Designing an antibody Fv against chorismate mutase

The target is chorismate mutase from Bacteroidota, possibly just one domain of it: MKIKHIALTVLAILGLGFCRSYAQTTAPDNTLAINRQKIDSLDKMLIQVLGERERVVKEIGIYKAKNNIPSLQAARFQQVLNKGIEAGKKEGLSAEFVTDLLNAIHKESLRIEDSLKVK

The starting Fv, numbered sequentially along its heavy (H:) and light (L:) chains, is: VH: EVQLVESGGGVVQPGGSLRLSCVASGFTSRYSYDNWVRQAPGKGLEWVAFVIGETGSKYYAESVRGRFTISRDDSKNTVFLQMDSLRPEDTAIYYCAKLPQILENGRVGFVIAHWGQGTLVTVSS VL: QSALTQPASVSGSPGQSITISCTGTSSDVEELEFVSWYRQHPGEAPKAIIFDNSRRPSGISNRFSGSKFGNTASLTISGLQAEDEADYYCAALTDGAKYLFGGGTKVTVL

A model of the two together, with the target as the first chain:
Amino acid sequence: MKIKHIALTVLAILGLGFCRSYAQTTAPDNTLAINRQKIDSLDKMLIQVLGERERVVKEIGIYKAKNNIPSLQAARFQQVLNKGIEAGKKEGLSAEFVTDLLNAIHKESLRIEDSLKVK
Amino acid sequence: EVQLVESGGGVVQPGGSLRLSCVASGFTSRYSYDNWVRQAPGKGLEWVAFVIGETGSKYYAESVRGRFTISRDDSKNTVFLQMDSLRPEDTAIYYCAKLPQILENGRVGFVIAHWGQGTLVTVSS
Amino acid sequence: QSALTQPASVSGSPGQSITISCTGTSSDVEELEFVSWYRQHPGEAPKAIIFDNSRRPSGISNRFSGSKFGNTASLTISGLQAEDEADYYCAALTDGAKYLFGGGTKVTVL
Repeated sequence: MKIKHIALTVLAILGLGFCRSYAQTTAPDNTLAINRQKIDSLDKMLIQVLGERERVVKEIGIYKAKNNIPSLQAARFQQVLNKGIEAGKKEGLSAEFVTDLLNAIHKESLRIEDSLKVK
Repeated sequence: EVQLVESGGGVVQPGGSLRLSCVASGFTSRYSYDNWVRQAPGKGLEWVAFVIGETGSKYYAESVRGRFTISRDDSKNTVFLQMDSLRPEDTAIYYCAKLPQILENGRVGFVIAHWGQGTLVTVSS
Repeated sequence: QSALTQPASVSGSPGQSITISCTGTSSDVEELEFVSWYRQHPGEAPKAIIFDNSRRPSGISNRFSGSKFGNTASLTISGLQAEDEADYYCAALTDGAKYLFGGGTKVTVL
């Protein structure tokens, strides 16, 4: 048992040393809980961004429906896929994952736009 | 190794109907457009229709809209073209053709990488 | 009446280089973005030889090269050989939910 632990506890009450000593002797490892909270925050942001994206898609879809323009813009989607795969490399994401993700988004976008067409 | 085999071509009178089939084997791409492309005798290639595999959305050339219907049966790896109200100008070799988003080498393609042998449709009296 | 315009024919001697143009009309194609090229020998199905403007599928000779500038794509065949005698089509997948073919170019090897 080190007298230094008592001194660090006193310093942590007065400063940073106490906090380090207290954390090592009493607190469980919170690594999972902290990182799960980070994931939850990122997931919330992801869904919000997708929601904003699909609201813009809806605005485009209203214009297309009014002007008898097909929902599908295949050359545009090829651009989106090219850019997404390239950007995904920089983030350490596989081309397969990015392809699946963008196709899922594309499917939802087409569903929204098709739903706006006059029957 | 990918093989596309068309069938259902033949001779039919104007106003008649035919149903083409295309059976695929060895094709493993998850995302593709399934196409019909035709070629009249001595003429160039003309796109007829495609269906998006993932969504089932269907698109047609103006020359066939309202008369032709593309469809798929995923359980049989088969693509169909129902041709109604046929006209002499529909006389052509009909190819089925697959346009994968991602090629077998992992590169973004969006190119017709696979073609069938074609099936002849003749519309005449 | 193709939205993609190609010359009807191009000829060259063995060993020469030839170039086939493909131009989008502004009324049907605002900007030609992704061009593919297909070769068709008589009595055969077409075969892709160029995609994404300039890339070659596996098994296609590097004698075939593609480029695009503005609304015009080009296919170049270098070291022309007898087996290059065929019909050649450009094509593009459009934002109008269509796949467009050019009218085709017959290549003759003299």

All structures and effects on binding here are a prediction model's best guesses, not measurements.

The first design, L:p.Ala97Gly, seems not to matter for predicted binding. In CDR-L3, L:Ala97 rests against the target's Pro70 and Leu72 (target residues carry no prefix). Glycine only grazes Leu72, so the lost methyl group apparently contributes little. The starting design remains the running best.

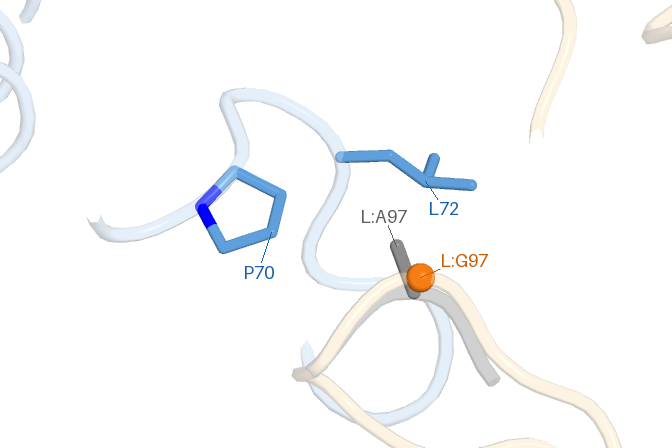
L:p.Ala97Gly near Pro70 and Leu72, with the old side chain gray, the new one orange and target residues blue. Each close-up shows one of several predicted models, with close polar atoms joined by dashes; the text follows the consensus of the predictions, so the two can differ.

With H:p.Ser57Thr in place, the binder is predicted to match the running best. Either side chain at this CDR-H2 position just brushes Asp114, leaving the added methyl little to do. H:Tyr59 gains a hydrogen bond to the Leu72 backbone without evident benefit, and serine stays.

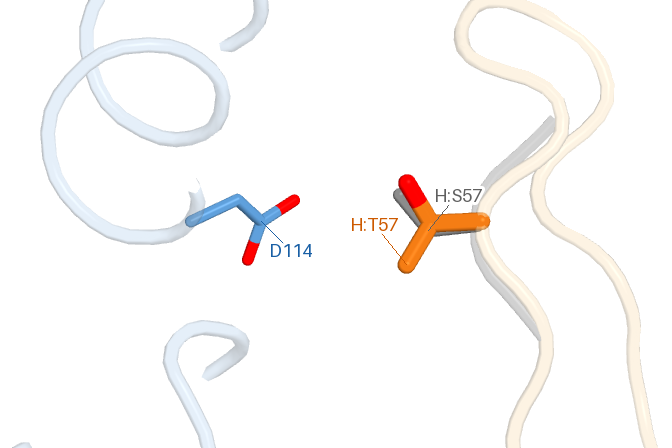
H:p.Ser57Thr beside the target's Asp114.

L:p.Leu93Phe gives a better binder in the model and becomes the running best. Both leucine and phenylalanine contact Ala74 from CDR-L3, but the ring may offer a broader nonpolar surface. The loop also rearranges: L:Gly96 gains a backbone-to-backbone hydrogen bond with Ala74, while L:Asp95 loses its Gln73 contact and its bonds to the Ala75 and Arg76 backbone. With these mixed changes, the explanation is tentative.

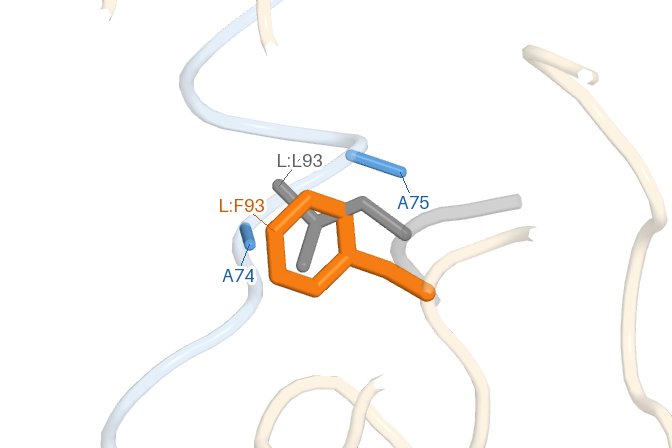
L:p.Leu93Phe with the target's Ala74 and Ala75.

Swapped into the running best, H:p.Asn105Gly does not alter predicted binding. Neither residue makes lasting contact with the target from this part of CDR-H3, which probably explains the tolerance. H:Tyr33 picks up a contact with Leu72, but the substitution is not kept.

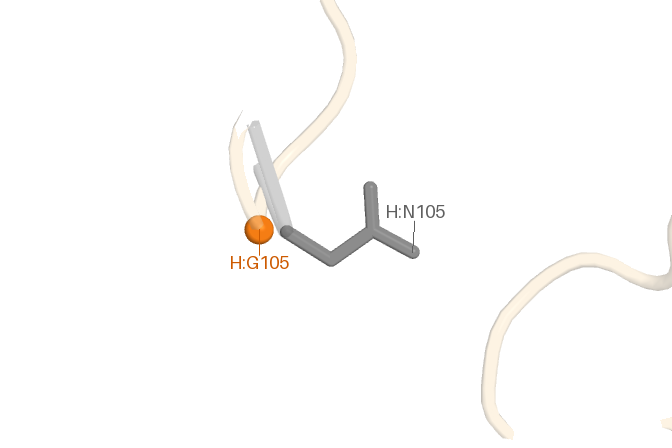
H:p.Asn105Gly, with no target residue close enough to draw.

One would expect the L:p.Gly96Ser variant to bind about as tightly as the running best. The glycine's backbone bond to Ala74 disappears, and serine only skims Pro70. Next door, L:Asp95 gains a backbone hydrogen bond to Gln73, which may compensate. Glycine stays.

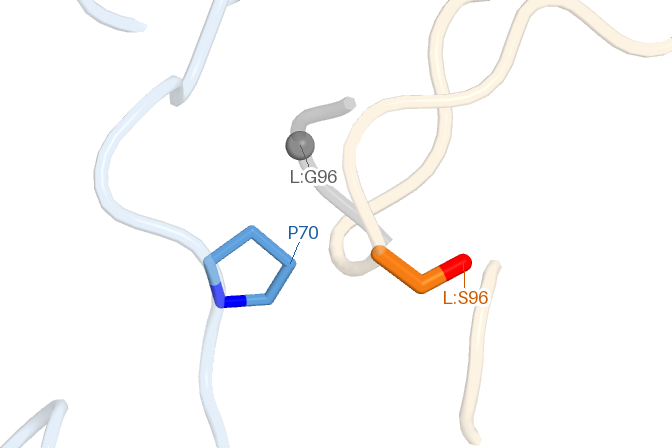
L:p.Gly96Ser near the target's Pro70, with the old binder laid onto the new pose.

For L:p.Phe34Glu, the computed verdict is neutral. The CDR-L1 ring lies across Ala75, Gln78 and Gln79, whereas glutamate reaches only Gln78. H:Tyr31 also loses packing against Thr99 and Asp100, but new contacts, including a hydrogen bond from H:Ser57 to Asp114, may offset these losses. Phenylalanine is retained.

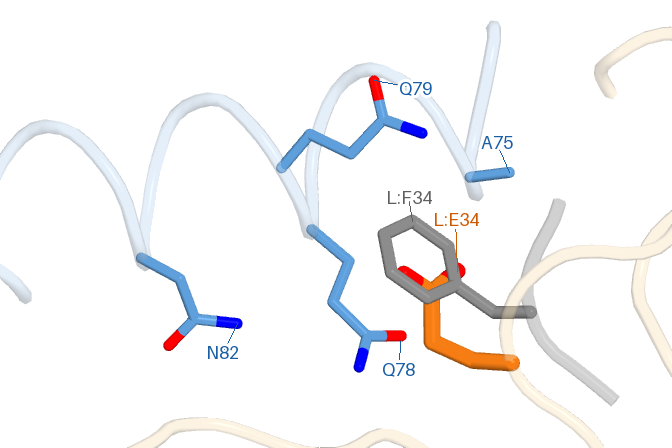
L:p.Phe34Glu among the target's Ala75, Gln78, Gln79 and Asn82.

H:p.Thr55Ile seems to help predicted binding and is carried forward. Threonine and isoleucine both lean on Lys107 from CDR-H2. Lysine's long hydrocarbon stem can suit a nonpolar neighbor, but the unchanged partner leaves the cause uncertain. Elsewhere, L:Asp52 gains a hydrogen bond to Gln78, while H:Tyr31 loses its bond to Asp100 and its contact with Thr99.

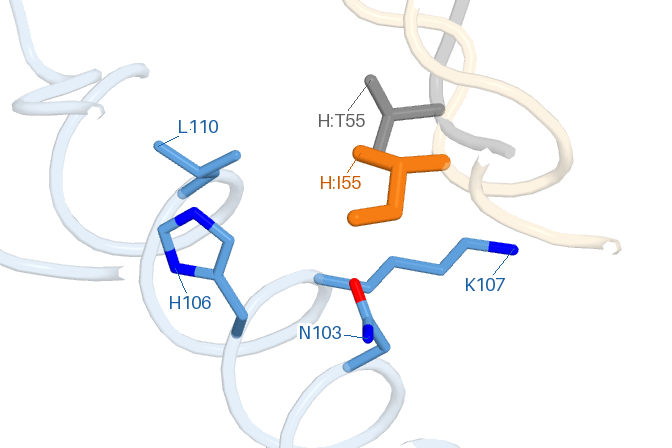
H:p.Thr55Ile facing the target's Asn103, His106, Lys107 and Leu110.

With H:p.Tyr59Arg in place, the binder appears in the model to underperform the running best, so tyrosine stays. Arginine still reaches Leu72 from CDR-H2, but a flexible, charged side chain probably covers leucine less well than an aromatic ring does. The backbone bond between L:Gly96 and Ala74 is also lost.

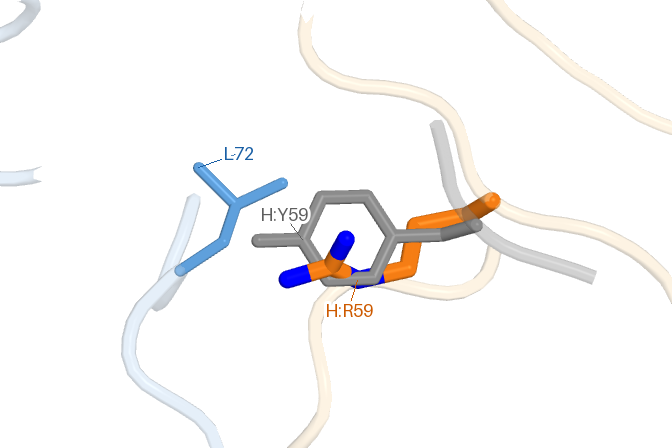
H:p.Tyr59Arg against the target's Leu72.

H:p.Gly106Asp brings no change in predicted binding and is set aside. The CDR-H3 glycine has no persistent partner, while aspartate meets Ala95. Alanine's methyl group offers a carboxylate neither an opposite charge nor a hydrogen bond, so the new contact is plausibly worth little.

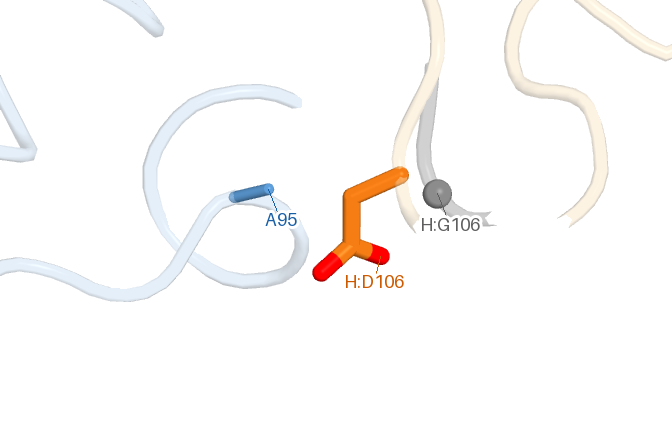
H:p.Gly106Asp next to the target's Ala95.

Introduced into the running best, L:p.Ala97Ser leaves computed binding much the same. Serine keeps alanine's contact with Pro70 but lets go of Leu72. Farther away, H:Tyr31 regains its bond to Asp100 and L:Asp52 loses its bond to Gln78. Alanine stays, though all three small residues tried here seem acceptable.

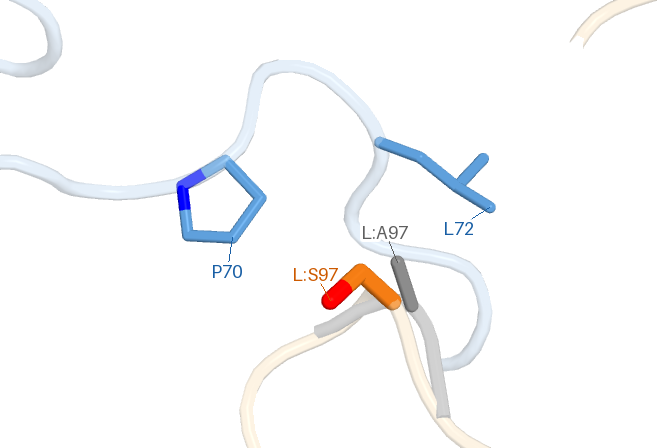
L:p.Ala97Ser with the target's Pro70 and Leu72.

The H:p.Tyr31Phe variant would be expected to bind about as tightly as the running best. In CDR-H1, phenylalanine lies against Asp100 and Asn103 just as tyrosine does. Only the hydroxyl is removed, suggesting that it is dispensable in this background. Tyrosine is kept.

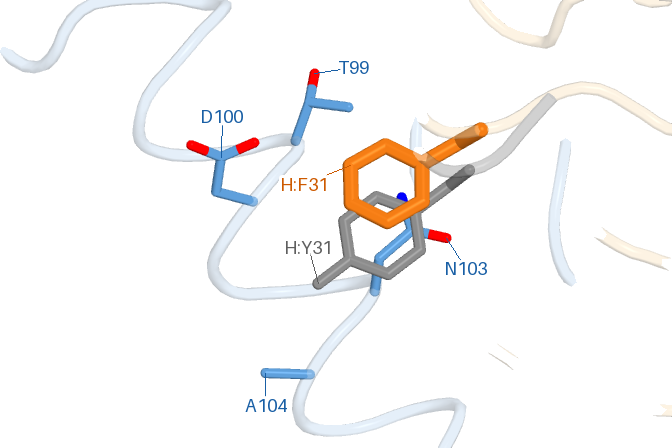
H:p.Tyr31Phe beside the target's Thr99, Asp100, Asn103 and Ala104.

The predicted verdict on H:p.Tyr31Ala is a large loss, and it is discarded. Alanine cannot fill the ring's place against Asp100 and Asn103, and only grazes Thr99 and Asn103. Despite some new contacts elsewhere, H:Arg30 loses its salt bridge to Asp100, H:Ile102 leaves Thr99 and H:Phe110 leaves Phe77. Read alongside the phenylalanine result, this suggests that the ring both covers the target helix and steadies neighboring contacts.

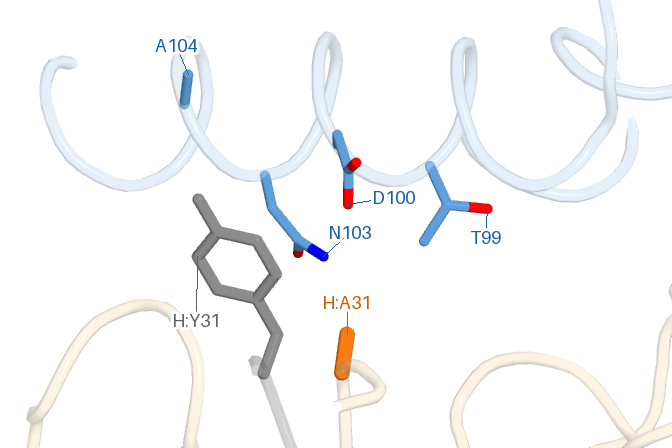
H:p.Tyr31Ala beside the target's Thr99, Asp100, Asn103 and Ala104.

H:p.Ile52Phe seems to hurt predicted binding, so isoleucine stays. It sits against Leu72 from CDR-H2, whereas phenylalanine leaves that partner and only brushes Asn103 and His106. H:Phe110 also loses Phe77 and Leu81, and H:Ile102 loses Thr99. The ring may be too bulky here, disturbing hydrophobic packing in a way that recovered H:Tyr31 contacts cannot repay.

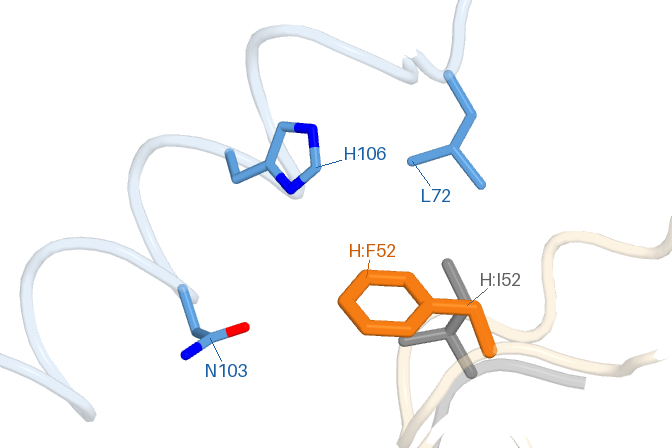
H:p.Ile52Phe among the target's Leu72, Asn103 and His106.

With H:p.Pro100Val in place, the binder is predicted to outbind the running best, and replaces it. Neither residue holds a steady contact with the target, so the effect is probably indirect: removing proline's backbone constraint may let CDR-H3 settle differently. H:Tyr31 and H:Ser57 gain hydrogen bonds to Asp100 and Asp114 respectively, and H:Ile55 reaches Leu110. CDR-H3 meanwhile gives up some contacts with Leu81, Asn82 and Thr99.

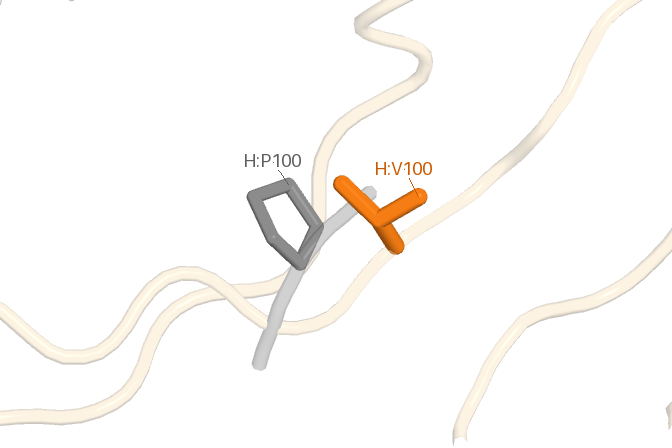
H:p.Pro100Val, with no target residue near enough to show.

H:p.Gly106Asp, now in the valine background, again gives no change in predicted binding. Glycine here lightly touches Ile85 and Ala95, while aspartate forms a salt bridge with Lys89. Such a pair may earn little if it is exposed to water, and CDR-L3 also trades contacts, with L:Phe93 losing Leu72. Glycine is kept.

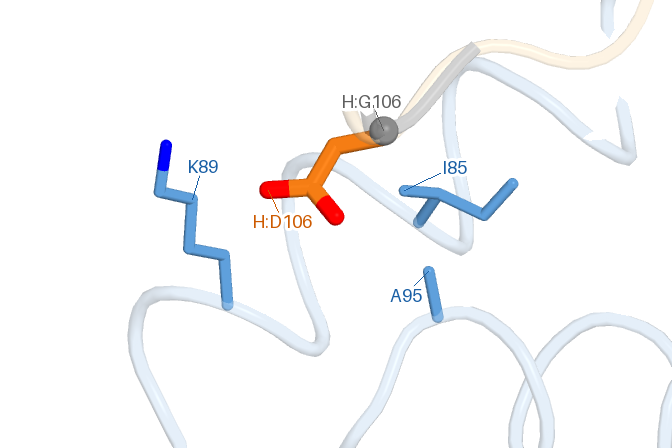
H:p.Gly106Asp near the target's Ile85, Lys89 and Ala95.

Swapped into the running best, L:p.Phe93Asn impairs predicted binding and is dropped. Phenylalanine by now spans Leu72 and Ala74, but the smaller, polar asparagine reaches only Ala74. Both L:Thr94 and L:Asp95 lose hydrogen bonds to the Ala74 backbone. With phenylalanine outperforming both leucine and asparagine, this position seems to prefer a large nonpolar surface.

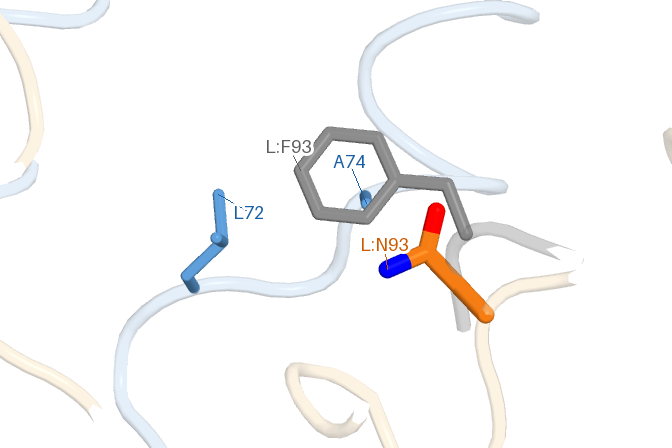
L:p.Phe93Asn with the target's Leu72 and Ala74.

One would expect the reversion H:p.Ile55Thr to bind about as tightly as the running best. Threonine keeps both of isoleucine's partners, Lys107 and Leu110, and H:Glu54 adds a contact with Lys107. Isoleucine stays, but its earlier advantage seems to depend on the background, perhaps because either residue reaches Leu110 once H:Val100 is present.

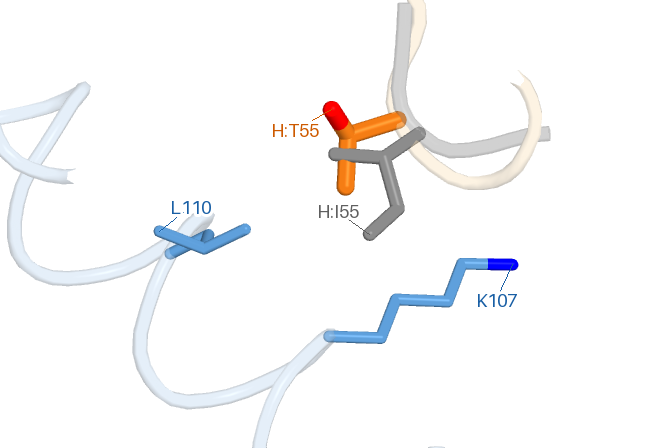
H:p.Ile55Thr against the target's Lys107 and Leu110.

The best design overall is L:p.Leu93Phe + H:p.Thr55Ile + H:p.Pro100Val, predicted to bind far better than the start, with a confidently modelled interface. Its sequence is: VH: EVQLVESGGGVVQPGGSLRLSCVASGFTSRYSYDNWVRQAPGKGLEWVAFVIGEIGSKYYAESVRGRFTISRDDSKNTVFLQMDSLRPEDTAIYYCAKLVQILENGRVGFVIAHWGQGTLVTVSS VL: QSALTQPASVSGSPGQSITISCTGTSSDVEELEFVSWYRQHPGEAPKAIIFDNSRRPSGISNRFSGSKFGNTASLTISGLQAEDEADYYCAAFTDGAKYLFGGGTKVTVL

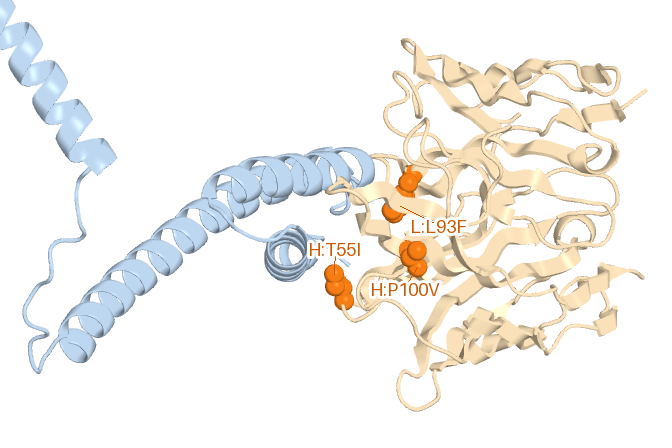
The final complex, with the target pale blue, the binder pale orange and the side chains that differ from the start as orange spheres.

The predictions favor nonpolar cover for the target's Leu72 and Ala74, with aromatic rings at L:93 and H:59 and a compact hydrophobic residue such as isoleucine at H:52. They also favor a ring, tyrosine or phenylalanine, at H:31 against Asp100 and Asn103. Either isoleucine or threonine serves at H:55 beside Lys107 and Leu110, and valine is preferred to proline at H:100, probably for loop shape.

In the final model, H:Val108 and H:Phe110 together cover Phe77, Leu81 and Ile85, while L:Thr94 and L:Asp95 hydrogen-bond to the target backbone around Ala74, though none of these was substituted. The substitutions tried at H:57, H:105, H:106, L:34, L:96 and L:97 make little predicted difference, even when they add a salt bridge. What the predictions advise against is shrinking H:31 to alanine, crowding H:52 with a ring, or replacing the aromatic residues around Leu72 with small polar or charged ones.